# Shaping a minibinder against a Sulfurovum lipoprotein domain

The target is an ABC-type transport auxiliary lipoprotein component domain-containing protein from Sulfurovum. The site is mostly beta strand, rich in lysine and arginine, with a leucine-bearing stretch of helix alongside.

Target sequence: MFRTKTISTLLLLLTLGGCGTSSYYILSTAPQPATTYKSFNGVIGVEKVTVPKYLFKREIAVAKSNSQVSFLGGASWAEDIDEGLTQRLISYLQKKFKQPEVYGYPWGVGSQPKIRVKVQLSRFIAQGNRVYLDASIQLENLRTGKRKARLFSTSVPSGSQASSIVDAMDKAFDQLEEQVALGIKLF

Starting binder, 65 residues: QSDAEVEELVRRVIRAAAQENNEVIPLDDPNFILVRVTLDGRTYEVLYRRDGDRWRPVMVIYESQ

Here is the predicted structure of the unmutated complex.
């Protein structure tokens, strides 16, 4: 009885010592687009991407149901995801249009945009074996007042581990970025 | 003007665009068409993209007020 308790205490201490390892993830790296568009004539301004509140948490969220969220252990975001996705979208549009004049808000006096880009995520989370992304995309030509608006939804296959979830989130946001670029091109 | 108002507008306009009597405007790229919609005295256009045998709405285009 005492020997069994001593062994159990040592095993518990060993498991606690092993819990100090965490993996940290980012989404701020823009992909290289497979194809590019002609340079856009004018400045593109990008507003900060709006994200659901669970993306402000340090831990990576997983939906258990339509109304329940849990958080993964041992995996965290290494950045503010709203800032990271904003920087990523700017960088992607720069690559897509071969253009250095894509700026985040606030933009300077000499950098006033022709096109304003607003992206709002209403869902960006793993549930079951997929990551879901729901967004609204609003584009405005500030010189003409013409607006374009879209509700965009996609899902990407995912495993249950944080690395697989983040990879699927990366791929889902790639699809959103392409749709934003398409909307800008057609101005 | 709110984001919720824009989302509701997009849904209303796409629903109206699905009706039979709207003007269809072909584009130079044959994978795209525009459908012109009038709602509440205002003109909207819906861009559709070809997806196999069907057309899928891509975006709603309109003038700001």
């Amino acid at each position: 009885m005492f020997r069994t308790k001593t062994i159990s205490t040592l095993l518990l201490l060993l498991t606690l010592g092993g819990c100090g390892t965490s993996s940290y993830y980012i989404l701020s790296t823009a992909p290289q687009p497979a194809t590019t568009y002609k340079s856009f004539n004018g400045v593109i301004g990008v507003e900060k991407v709006t994200v659901p509140k669970y993306l402000f948490k340090r831990e990576i969220a997983v939906a258990k149901s339509n109304s329940q969220v849990s958080f993964l252990g041992g995996a965290s975001w290494a950045e503010d995801i709203d800032e990271g996705l904003t920087q990523r979208l700017i960088s992607y549009l720069q690559k897509k249009f071969k253009q250095p004049e894509v700026y985040g808000y606030p933009w300077g006096v000499g950098s006033q945009p022709k096109i304003r880009v607003k992206v709002q995520l209403s869902r960006f989370i793993a549930q079951g074996n997929r990551v879901y992304l729901d967004a609204s995309i609003q584009l405005e030509n500030l010189r003409t007042g013409k607006r374009k608006a879209r509700l965009f939804s996609t899902s990407v296959p995912s495993g249950s581990q944080a690395s697989s979830i983040v990879d699927a989130m990366d791929k889902a946001f790639d699809q959103l970025e392409e749709q934003v670029a398409l909307g800008i091109k057609l101005f | 003007q709110s984001d919720a108002e824009v989302e509701e507008l997009v849904r209303r306009v796409i629903r109206a665009a699905a009706q039979e009597n709207n003007e269809v405007i072909p584009l130079d790229d044959p994978n795209f068409i525009l459908v012109r919609v009038t709602l509440d005295g205002r003109t909207y256009e819906v861009l559709y993209r070809r997806d196999g045998d069907r057309w899928r709405p891509v975006m709603v285009i309109y003038e700001s007020q």

Every structure here is a computer model, and every effect on binding is predicted from those models rather than measured.

The binder's third strand pairs with the target through backbone hydrogen bonds, from binder Val60 to target Ala149 and from binder Tyr62 to target Arg147. Ser64, in the following loop, continues the pairing with target Gly145. On the binder's first helix, Asp3 forms a salt bridge with target Lys118 and hydrogen bonds with target Gln120 and Gln138, while binder Glu7, Val10 and Arg11 gather around target Leu151.

Each step changes the binder, starting from the best design so far, which I call the reference.

## The binder's sheet and the paired strand

Step 1 changes Arg49 to Gln, and the design ranks better. Both side chains, on the binder's second strand, only graze target Leu182. Elsewhere, binder Phe32 picks up target Leu186 and binder Met59 picks up target Ala149, although binder Arg56 also comes near the like charge of target Arg150. Shedding a positive charge may suit so basic a site, but the contacts at position 49 do not explain the gain. Gln49 is carried forward.

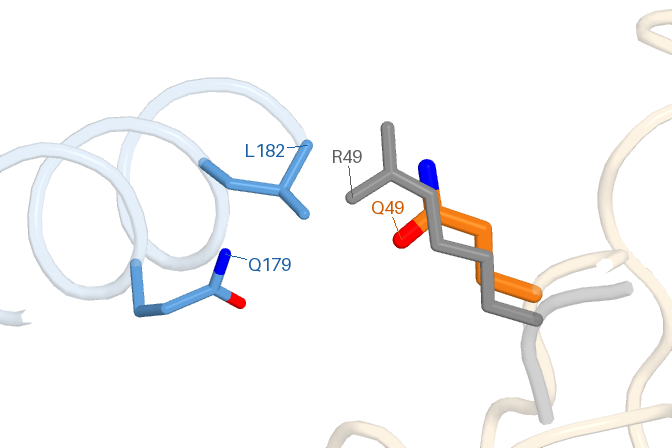
Arg49 to Gln near target Gln179 and Leu182, with the old side chain in gray, the new one in orange and target residues in blue. Each close-up shows one of several predicted models, with close polar atoms joined by dashes; the text counts only contacts that most of the models share.

Step 2 changes Tyr62 to Trp, and predicted affinity rises. The backbone hydrogen bond to target Arg147 stays. Tyrosine rests against that arginine alone, whereas tryptophan also covers target Lys148 and Ala149. Arginine and lysine have long hydrocarbon stems that make good surfaces for an aromatic ring, and the larger indole probably uses more of this stretch. Binder Ser64 stops leaning on target Arg147, apparently an affordable loss. Trp62 joins the reference.

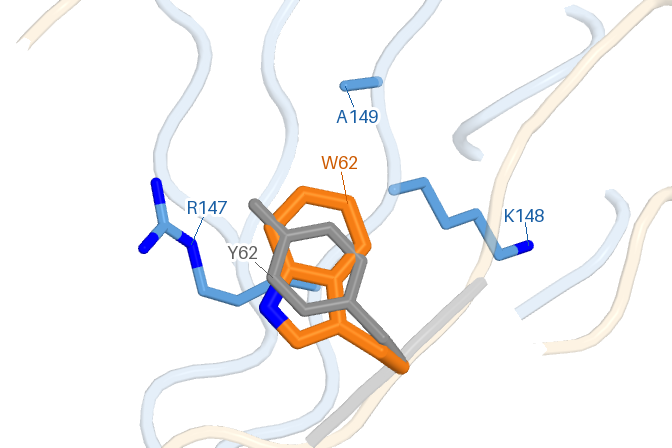
Tyr62 to Trp beside target Arg147, Lys148 and Ala149.

Step 3 combines Trp62 to Tyr with Ser64 to Tyr, and it ranks worse. Position 62 is again confined to target Arg147. The tyrosine at 64 lies against that same arginine but lacks serine's hydrogen bonds to target Gly145. Undoing the previous gain likely accounts for some of the drop, and loosening the end of the strand pairing may add to it. The reference stands.

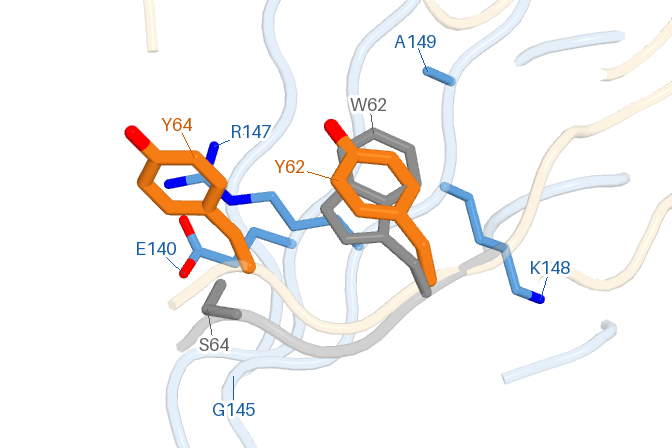
Trp62 to Tyr and Ser64 to Tyr, with target Glu140, Gly145 and Arg147 through Ala149.

In step 4, Val60 to Tyr comes with Glu63 to Tyr, and computed binding goes down sharply. In the reference, Val60 pairs with the backbone of target Ala149 and Glu63 rests on target Lys146. The variant cannot be placed reliably on the target, so there are no new contacts to read. Valine favors strands, and a bulky ring in its place could obstruct the pairing, but losing an acid beside a lysine could matter too. Neither change is kept.

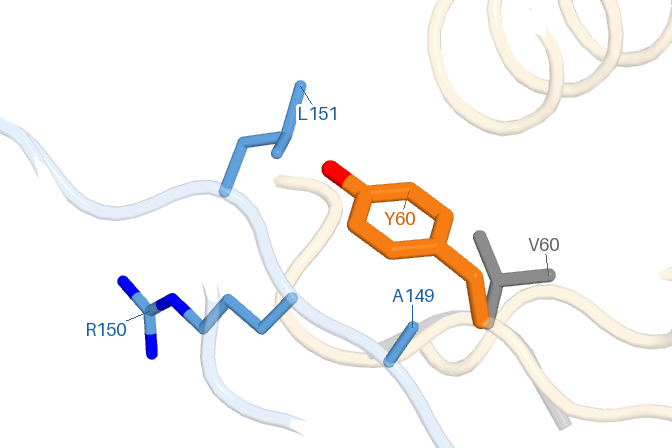
Val60 to Tyr next to target Ala149, Arg150 and Leu151.

Step 5 brings Phe32 to Tyr, Gln49 to Met and Val60 to Lys, a set predicted to be very harmful. Again no dependable bound structure emerges. In the reference, Phe32 on the first strand touches target Leu182 and Leu186, so tyrosine would bring a hydroxyl to a greasy patch. Lysine at 60 would put a positive charge near target Lys148 and Arg150. Either is a plausible cause, and Met49 cannot be cleared, though glutamine there hardly meets the target. The set is dropped.

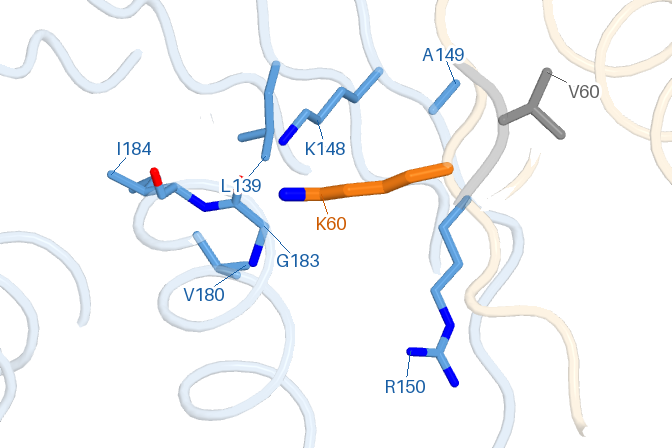
Val60 to Lys, laid onto the earlier design's pose, among target residues including Leu139, Lys148, Ala149 and Arg150.

## The tail loop and the flanks of the pairing

Step 6 changes Trp55 to Ala and Ser64 to Gly, and the ranking is about the same. Neither residue at 55, on the third strand, keeps a lasting contact with the target. Glycine at 64 preserves the backbone hydrogen bond to target Gly145 and gives up the one made by serine's hydroxyl. Unless the two changes offset each other, that hydroxyl appears dispensable. The reference keeps Trp55 and Ser64.

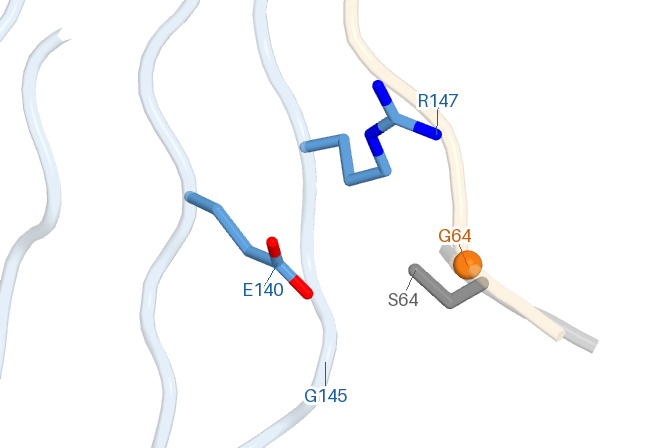
Ser64 to Gly near target Glu140, Gly145 and Arg147.

With Glu7 to Gln and Met59 to Gln in step 7, predicted affinity falls steeply. In the reference, Glu7 lies against target Ser136 and Leu151, and Met59 stretches along target Lys148, Ala149 and Arg150. The variant has no trustworthy pose to compare. One change removes a negative charge from a binder facing a basic site, and the other makes a nonpolar contact residue polar. Their shares cannot be separated, and both are discarded.

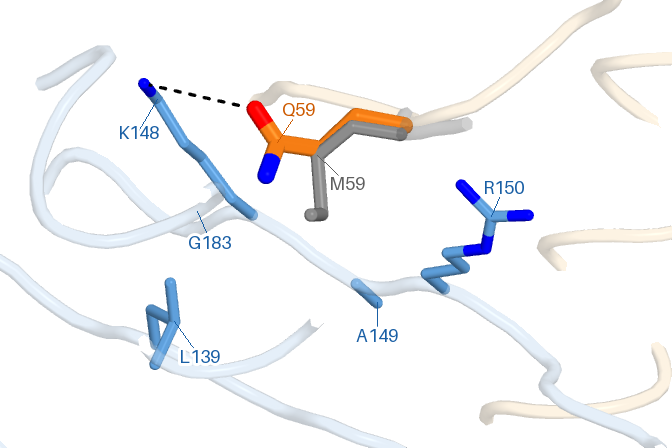
Met59 to Gln with target Leu139, Lys148, Ala149, Arg150 and Gly183.

Step 8, Phe32 to Leu, is predicted to be harmless, with no real gain either. Phenylalanine spans target Leu182 and Leu186, while leucine reaches only Leu186. This helical patch seems content with a smaller hydrophobic partner, so an aromatic ring is probably not essential. Phe32 stays in the reference.

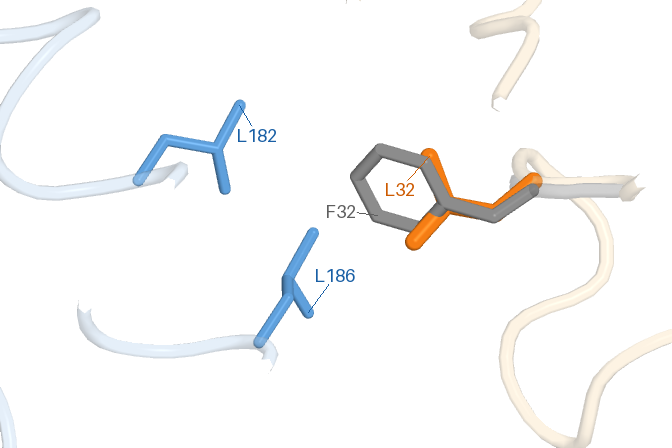
Phe32 to Leu opposite target Leu182 and Leu186.

Step 9 changes Ser64 to Leu, and the design ranks far worse. Leucine retains the backbone hydrogen bond to target Gly145, loses the side-chain one and settles against target Arg147. Binder Val58 also gains a backbone hydrogen bond to target Arg150.

Glycine lacks the hydroxyl too and is tolerated in step 6, so the missing bond is a weak explanation. More likely, a bulky, largely nonpolar side chain suits this loop position poorly, which also fits the tyrosine in step 3. New contacts do not guarantee a better prediction, and serine remains.

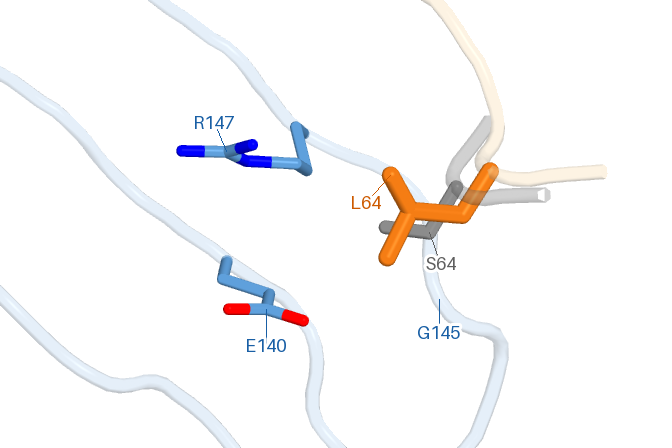
Ser64 to Leu beside target Glu140, Gly145 and Arg147.

Step 10 pairs Phe32 to Arg with Glu63 to Pro, and computed binding goes down by a wide margin. The modelling finds no convincing bound arrangement. Arginine would bring a charge to target Leu182 and Leu186, where phenylalanine and leucine both fit. Proline would replace the side chain resting on target Lys146 and could distort the third strand, since it has a constrained backbone and no amide hydrogen. Either might be enough, and neither is carried forward.

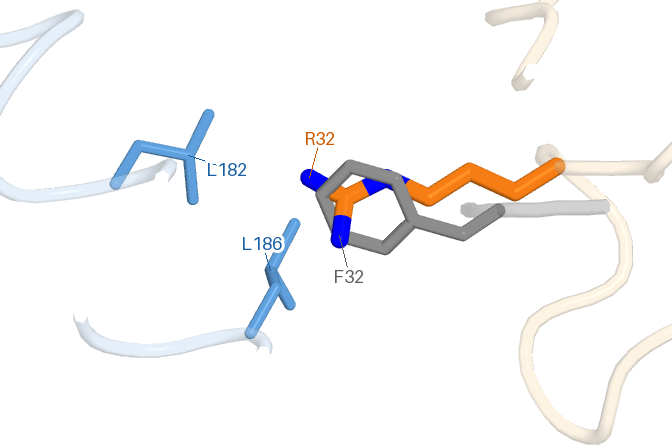
Phe32 to Arg with target Leu182 and Leu186.

## The binder's second strand and first helix

Step 11 changes Gln49 to Trp, leaving predicted affinity about level. Glutamine brushes target Leu182, and tryptophan finds no consistent partner. Several contacts lapse as well: binder Phe32 with target Leu182, binder Val58 with target Arg150, and binder Glu63 with target Lys146. That such different neutral residues rank alike suggests the gain in step 1 owes more to removing arginine than to adding glutamine. Gln49 is retained.

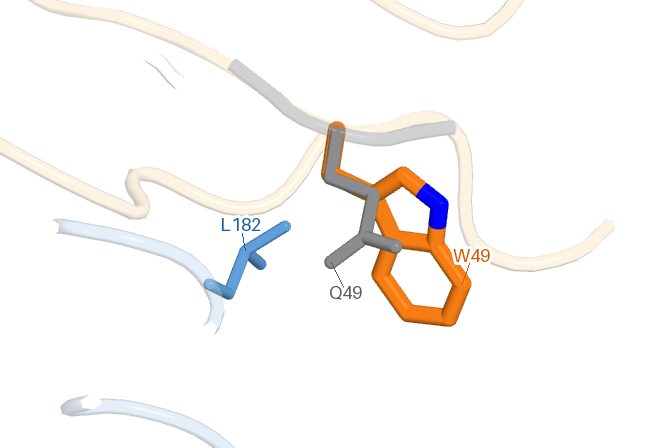
Gln49 to Trp near target Leu182.

Step 12 combines Val6 to Tyr, Glu7 to Gln and Trp62 to Glu, and the result ranks far worse. No reliable placement on the target is found. In the reference, Val6 touches target Gln138, Glu7 meets target Ser136 and Leu151, and Trp62 covers target Arg147 through Ala149. Glutamate at 62 would complement the nearby charges but give up the broad ring, and tyrosine at 6 might crowd the helix contact. Gln7 appears in a steep drop again, which makes it suspect without isolating it. None of the three is kept.

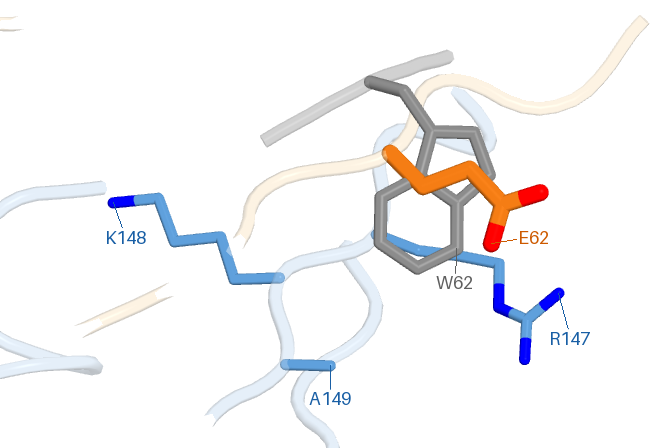
Trp62 to Glu beside target Arg147, Lys148 and Ala149.

Step 13, Leu47 to Val on the second strand, is predicted to be harmful. Leucine just reaches target Leu186, the shorter valine has no steady contact, and binder Glu63 comes away from target Lys146. That last loss also occurs without penalty in step 11, so the contacts explain little. Leucine may help cover the hydrophobic patch or support the binder's own fold. The reference keeps it.

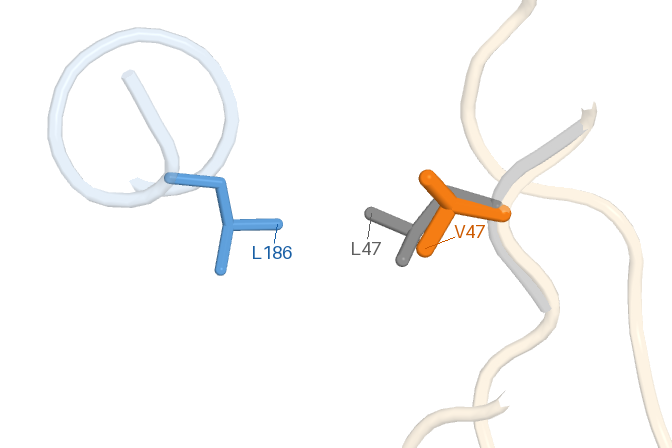
Leu47 to Val near target Leu186.

## The helix face and the rim of the interface

Step 14 makes three changes, Glu7 to Asp, Glu20 to Gln and Glu63 to Asp, and computed binding goes up. Where Glu7 simply rests against target Ser136, the shorter Asp7 forms a hydrogen bond with it, keeping both its charge and its contact with target Leu151. Loop position 20 has no regular partner before or after. Asp63 only skims target Gly145 and Lys146, a lighter touch on the lysine than glutamate's, and binder Ser64 regains contact with target Arg147.

The new hydrogen bond is an attractive explanation, but no variant isolates it. All three changes enter the reference.

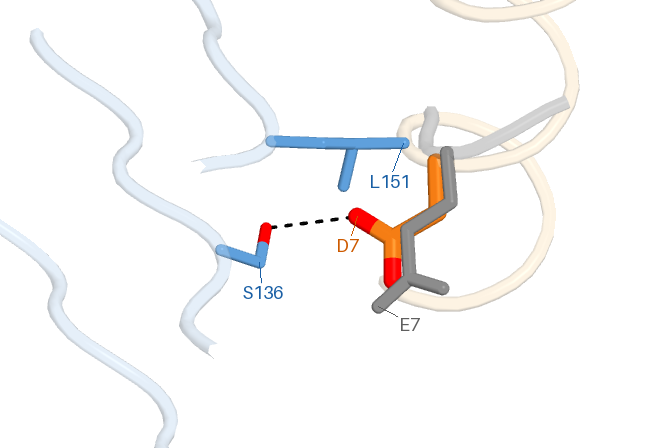
Glu7 to Asp beside target Ser136 and Leu151.

Step 15, Ile33 to Phe together with Val58 to Thr, is predicted to be helpful. Position 33, on the first strand, has no lasting target contact with either residue. On the third strand, threonine lies against target Arg150 as valine does, keeping the branched shape while offering a more polar surface. Binder Phe32 gains contact with target Leu186, which comes and goes between models, and binder Met59 leaves target Lys148. These shifts do not reveal which change helps. Both are carried forward.

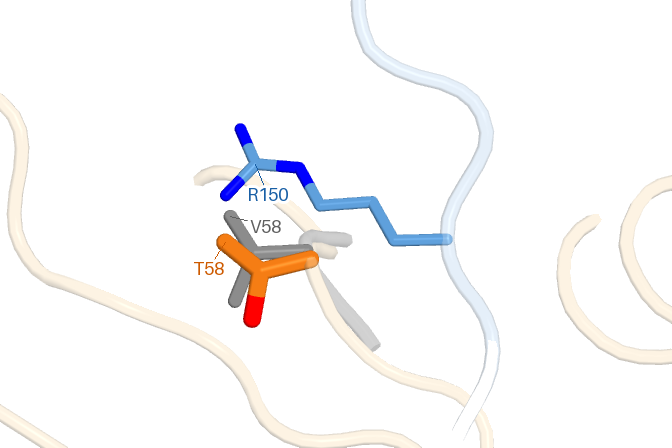
Val58 to Thr next to target Arg150.

Step 16 changes Asn22 to Gly, and computed binding holds about steady. Neither residue at this loop position engages the target, which probably explains the indifference. Binder Met59 returns to target Lys148 without evident benefit, and the reference keeps Asn22.

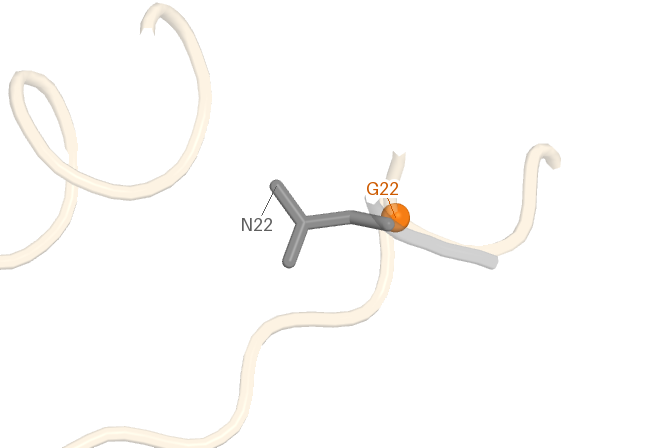
Asn22 to Gly, with no target residue close enough to be drawn.

## The interface as a whole

The best design is the one from step 15, which ranks far better than the start and has a confidently predicted interface. It carries Asp7, Gln20, Phe33, Gln49, Thr58, Trp62 and Asp63, and in its model Asp63 forms a salt bridge with target Lys146.

Final binder: QSDAEVDELVRRVIRAAAQQNNEVIPLDDPNFFLVRVTLDGRTYEVLYQRDGDRWRPTMVIWDSQ

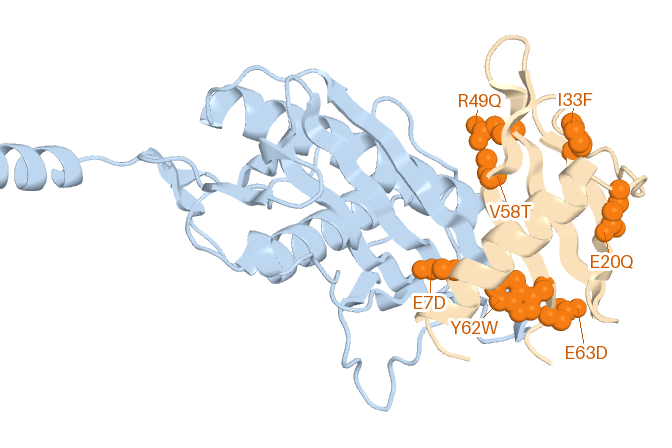
The final complex, with the target in pale blue, the binder in pale orange and the side chains that differ from the start as orange spheres.

The predictions favor a binder strand paired with target Gly145, Arg147 and Ala149 through binder positions 64, 62 and 60. Along it, they prefer tryptophan to tyrosine at 62 and a small residue such as serine or glycine at 64. Val60, Met59 and an acid at 63 look worth keeping, though that evidence comes only from combined changes.

On the binder's helix, the favored designs keep an acid at 7, with aspartate able to hydrogen bond to target Ser136. Binder Asp3, Val10 and Arg11 also hold contacts in the final model, but are never varied. Opposite target Leu182 and Leu186, the predictions favor phenylalanine or leucine at binder position 32, leucine over valine at 47, and a neutral residue over arginine at 49.

They argue most directly against leucine at 64 and a shorter side chain at 47. Less certainly, they warn against bulk or positive charge at 60, arginine at 32, glutamine at 7 or 59, glutamate at 62 and proline in the paired strand.